A lone tyrosine stands on one of the helices of this site, which is otherwise rich in leucine and valine. The target is SPC25, a kinetochore protein from Saccharomyces cerevisiae, and the binder is a 66-residue minibinder. All structures and binding outcomes here are computed, with nothing measured in the lab.

Target: MASIDAFSDLERRMDGFQKDVAQVLARQQNHVALYERLLQLRVLPGASDVHDVRFVFGDDSRCWIEVAMHGDHVIGNSHPALDPKSRATLEHVLTVQGDLAAFLVVARDMLLASL

Starting binder: MTWKEFLEAYHKQKEIIKKVLEKKGELNEETVQIDLIQFAKQLVLEDLFEDEEKKKKKKKKKKKKN

Each round changes the template, the best design so far. The first template is the starting binder, which has no reliable placement on the target.

## Round 1

Versus the template, K41P, L45F and L48M together are predicted to bind worse. All three lie in the binder's second helix, which proline could disrupt. Neither design docks convincingly, so contacts cannot explain the drop.

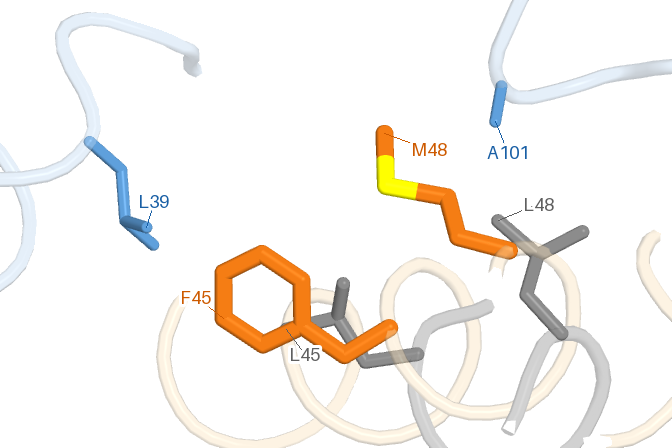
L45F and L48M near target L39 and A101, with old side chains gray, new ones orange and target residues blue. The close-ups each come from a single predicted structure, whose polar contacts are dashed; only those that persist from model to model count as bonds in the text.

## Round 2

When K14L and L45N go into the binder, predicted affinity falls. The first helix gains a leucine and the second loses one, but again there is no dependable pose to interpret. The template stays.

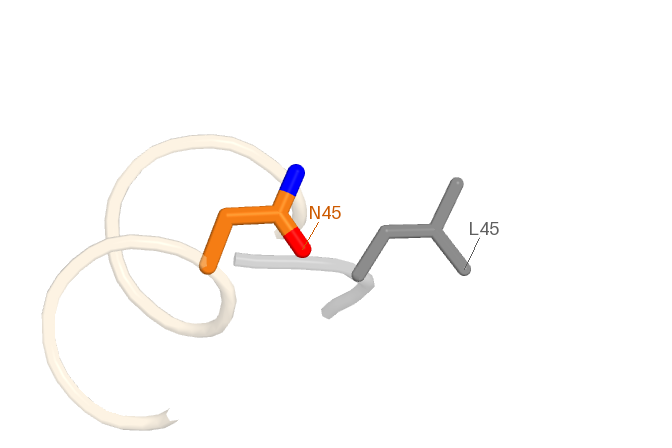
L45N, with no target residue close enough to draw.

## Round 3

Model output for W3F, T31N and K56L: improved binding. A defined pose appears. F3, in the first helix, nestles against target V67, V74 and L94, and its backbone hydrogen-bonds to that of target G98. N31 and L56, in the second helix, make no lasting contact. Phenylalanine may fit this hydrophobic patch better than the bulkier tryptophan, though its share of the gain is not isolated. All three carry forward.

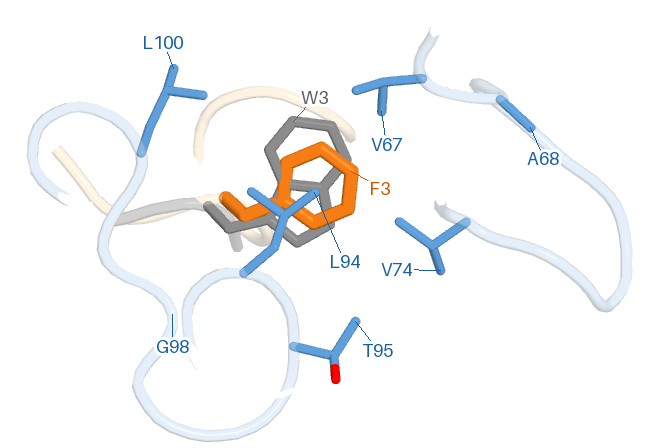
W3F among target V67, V74, L94 and G98.

## Round 4

Put simply, F3D, Q33E and F49R are expected to make the binder stick far less tightly. The pose becomes uncertain. In the template, F3 occupies its patch, while second-helix Q33 and F49 lean on target V50 and Y35. Replacing two aromatic rings with charges plausibly costs much of the hydrophobic contact.

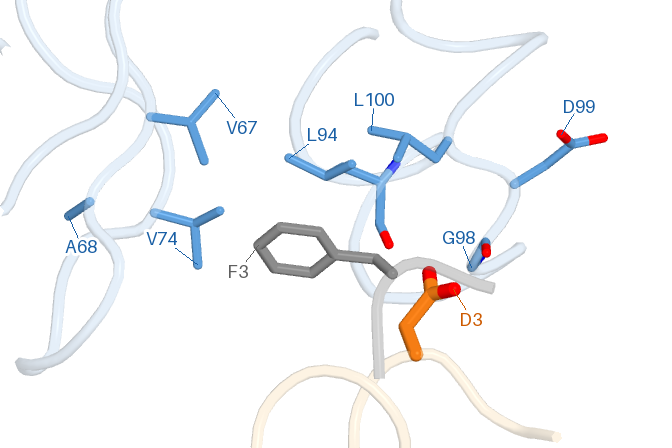
F3D, overlaid on the template's pose, beside target V67, V74 and L94.

## Round 5

With D51S and E53L introduced, predicted affinity rises sharply. In the second helix, S51 only grazes target A101, as D51 did, and L53 brushes target M14 and Q18, where E53 had no steady partner. Elsewhere, binder M1 gains packing and a backbone hydrogen bond with target L100, and binder E29 hydrogen-bonds to target H51. Shedding two negative charges near a largely nonpolar surface may help the whole binder settle. This is the new template.

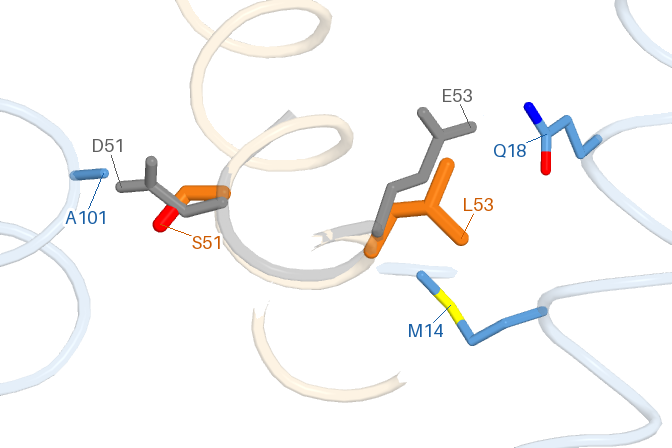
E53L and D51S, with target M14, Q18 and A101.

## Round 6

Against the template, T2N with L45S is predicted to bind far worse. T2, in the opening loop, only skims target G98, but L45 rests against target Y35, E36 and L41. Serine is probably too small and polar to replace it, and the variant has no reliable pose.

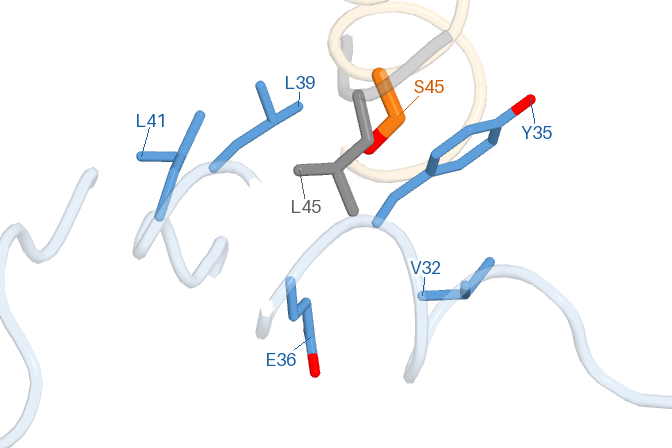
L45S, overlaid on the template's pose, near target Y35, E36 and L41.

## Round 7

When the binder takes K14P, E46P, E52F and L53I, computed affinity falls steeply. E46 had leaned on target Y35, and the other three made only glancing contacts. Proline lacks the backbone NH that a helix needs, so placing one in each helix may explain why docking becomes uncertain.

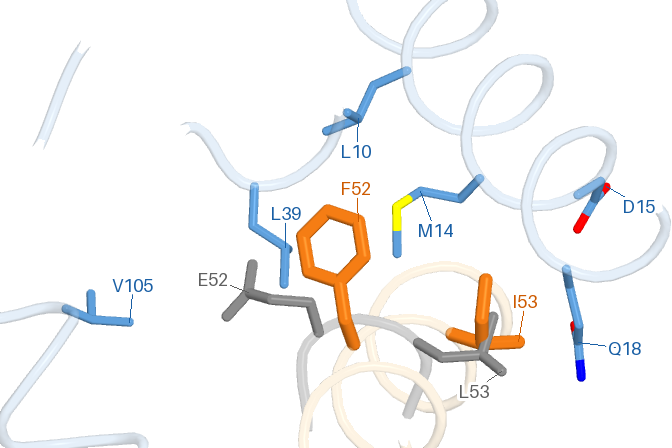
E52F and L53I, overlaid on the template's pose, near target M14, Q18, L39 and V105.

## Round 8

Model output for Y10I, E30K and F49L: greatly impaired binding. First-helix Y10 had hydrogen-bonded to the backbone of target H51 and lain against target M69. F49 had met target M14, F17 and Y35, while E30 had no steady partner. Isoleucine has no hydroxyl and leucine offers less surface than a ring, so either could account for the loss of a clear pose.

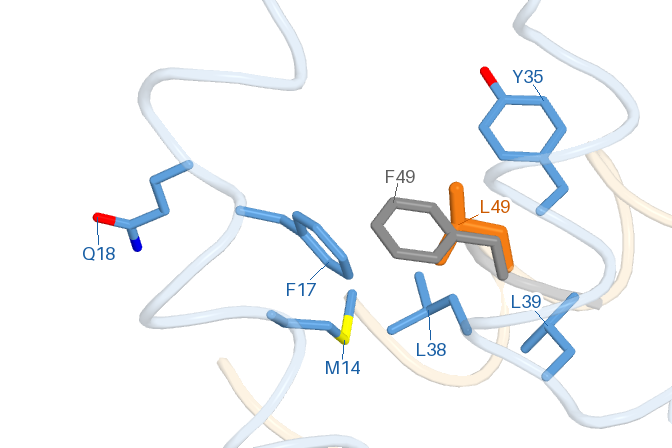
F49L facing target M14, F17 and Y35.

## Round 9

In short, F3M, E29M, L45W and L48K should, by prediction, loosen the binder's grip greatly. No trustworthy pose remains. The changes remove F3's ring and the E29 side chain that bonded to target H51, enlarge position 45, and put a charge where L48 met target L39 and A101. Any of these could be responsible.

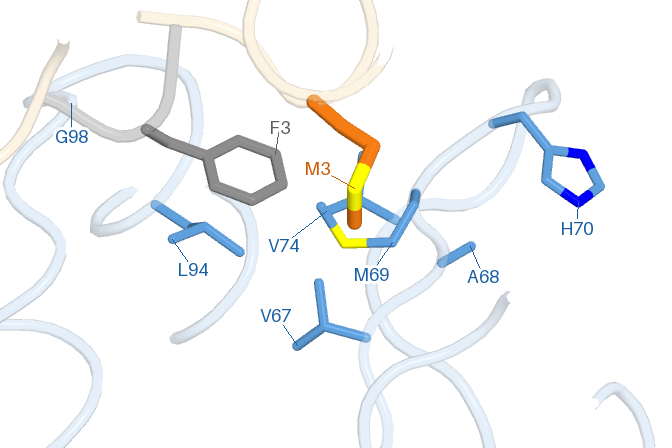
F3M, overlaid on the template's pose, near target V67, V74 and L94.

## Round 10

With M1E, K59Q and K63R in place, predicted affinity falls. M1's packing and backbone bond with target L100 give way to a faint touch between E1 and target G98. Late in the second helix, Q59 keeps K59's contact with target F7, and R63 adds a hydrogen bond to target S8. Binder Q42 also loses target V32. The lost hold on L100 seems the likeliest cost.

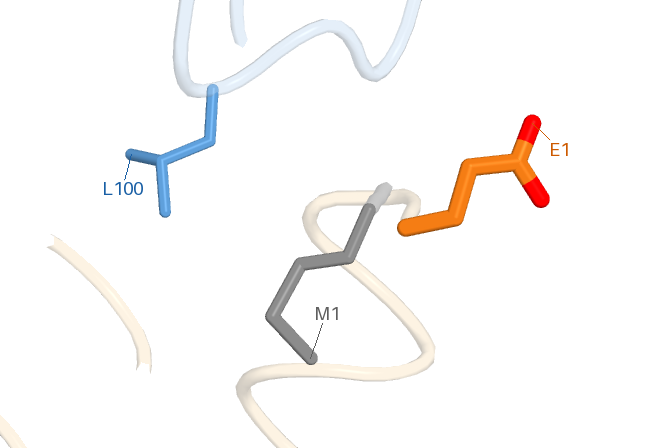
M1E beside target L100.

## Round 11

Compared with the template, F3D, Q38H, Q42N and F49H are modelled as binding far worse. Q38 had no steady contact and Q42 lay against target V32. As in round 4, both phenylalanines become more polar and the pose turns uncertain, consistent with their sites preferring hydrophobic rings.

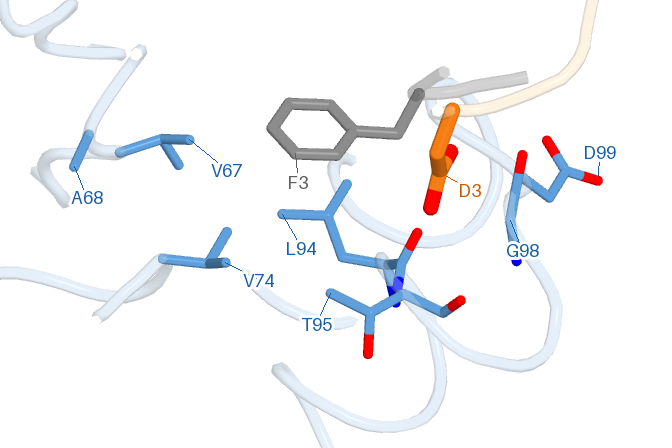
F3D, overlaid on the template's pose, with target V67, V74, L94 and G98.

## Round 12

When M1V, Y10M, Q42I and E46W are added, expected affinity drops a long way. The original residues touched target L100, H51 and M69, V32, and Y35, respectively. Y10 again loses its hydroxyl and ring, but with no dependable pose the four effects cannot be separated.

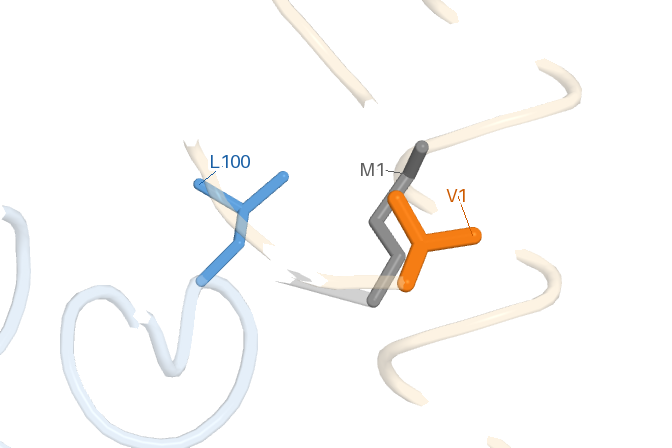
M1V next to target L100.

## Round 13

Model output for F3Y and E52Y: much weaker binding. Y3 keeps F3's hydrophobic partners, adds target T95 and hydrogen-bonds to the backbone of target A68, but the bond to target G98 disappears. Y52 reaches target F7 and L10, whereas E52 had skimmed target M14, L39 and V105. Meanwhile binder E29 and Q33 lose target H51 and V50. The larger side chains may shift the binder, gaining local contacts at the expense of distant ones.

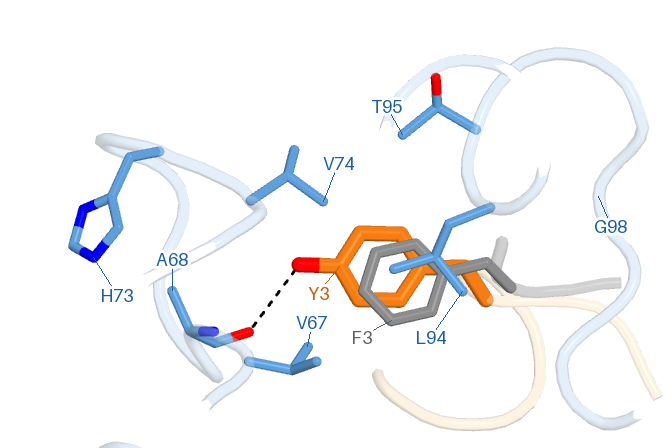
F3Y among target V67, A68, V74, L94 and T95.

## Round 14

Put simply, L7K, A9L, H11N and Q42E are predicted to make the binder stick more tightly. In the first helix, N11 hydrogen-bonds to the backbone of target M69, where H11 had no steady contact. K7 lies against that methionine as L7 did, presumably through its hydrocarbon stem. Position 9 stays clear of the target, and E42 retains target V32.

Binder Y10 gains packing with target H51 and V53, while binder I37 loses target V53 and binder K41 loses its salt bridge to target E36. The added hydrogen bond is a plausible contributor, and all four changes enter the template.

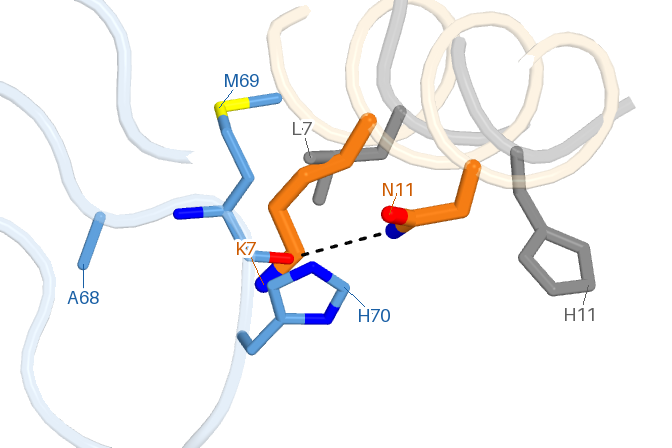
L7K and H11N beside target A68, M69 and H70.

## Round 15

With K23E and K55R introduced, predicted affinity holds about steady. Position 23, in the first helix, has no lasting target contact with either charge, and R55, in the second, gives up only a slight touch on target V105. Both appear peripheral, and the template stays.

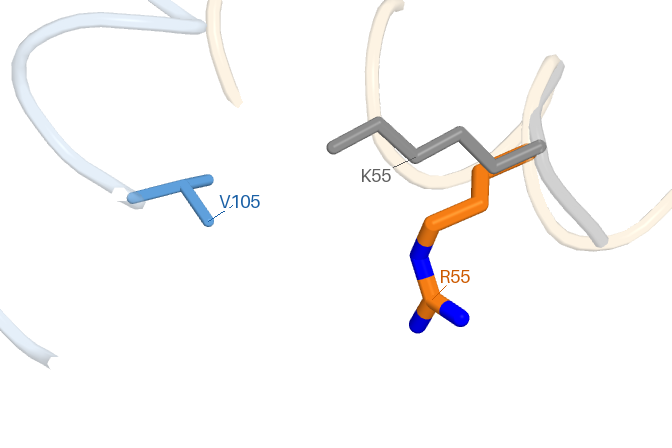
K55R near target V105.

## Round 16

Versus the template, N11Y, I37R, L56I and K59V are predicted to bind far worse. Docking is no longer reliable. N11 had bonded to target M69, I37 had covered target V43, L44 and P45, L56 had met target F7, L10 and M14, and K59 had touched that same F7. Arginine seems ill-suited to a nonpolar strand, and beta-branched isoleucine and valine may also weaken the helix.

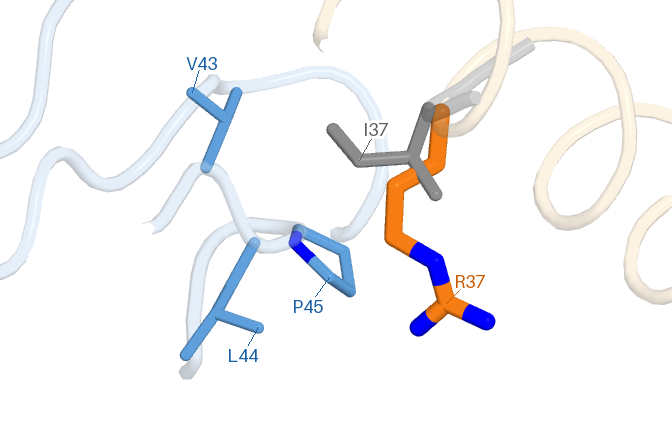
I37R beside target V43, L44 and P45.

## What the target wants

The best design comes from round 14. It carries W3F, L7K, A9L, H11N, T31N, Q42E, D51S, E53L and K56L, has a confident modelled interface and is predicted to bind far better than the start.

Final binder: MTFKEFKELYNKQKEIIKKVLEKKGELNEENVQIDLIQFAKELVLEDLFESELKKLKKKKKKKKKN

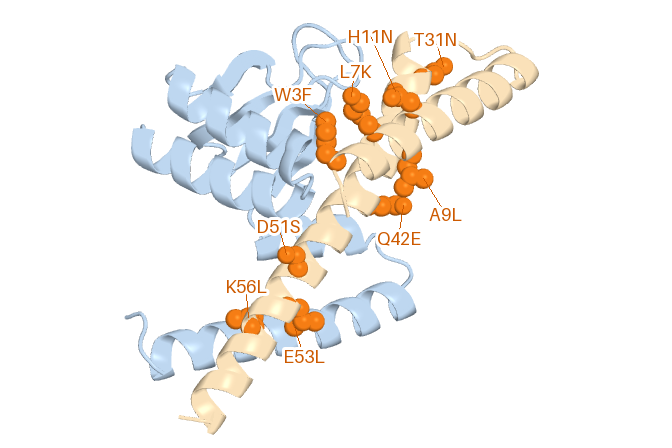
The final complex, with the target pale blue, the binder pale orange and side chains that differ from the start as orange spheres.

The predictions favor hydrophobic contacts from both binder helices, though changes always come in groups, so individual preferences are inferred. At the N-terminal end, they favor methionine at position 1 against target L100 and phenylalanine at 3 against target V67, M69, V74 and L94. Along the second helix, they favor aliphatic I37 on the target's V43–P45 strand, L45 and aromatic F49 around target Y35, L48 by target L39 and A101, and L53 and L56 by target M14.

Polar groups are favored where they have partners: binder Y10 and N11 with the backbones of target H51 and M69, binder Q33 with target V50 and H51, and binder K60 with target E11. The predictions argue against prolines within the helices, charged or small polar replacements for the hydrophobic anchors, and extra bulk that gains one contact while pulling others apart.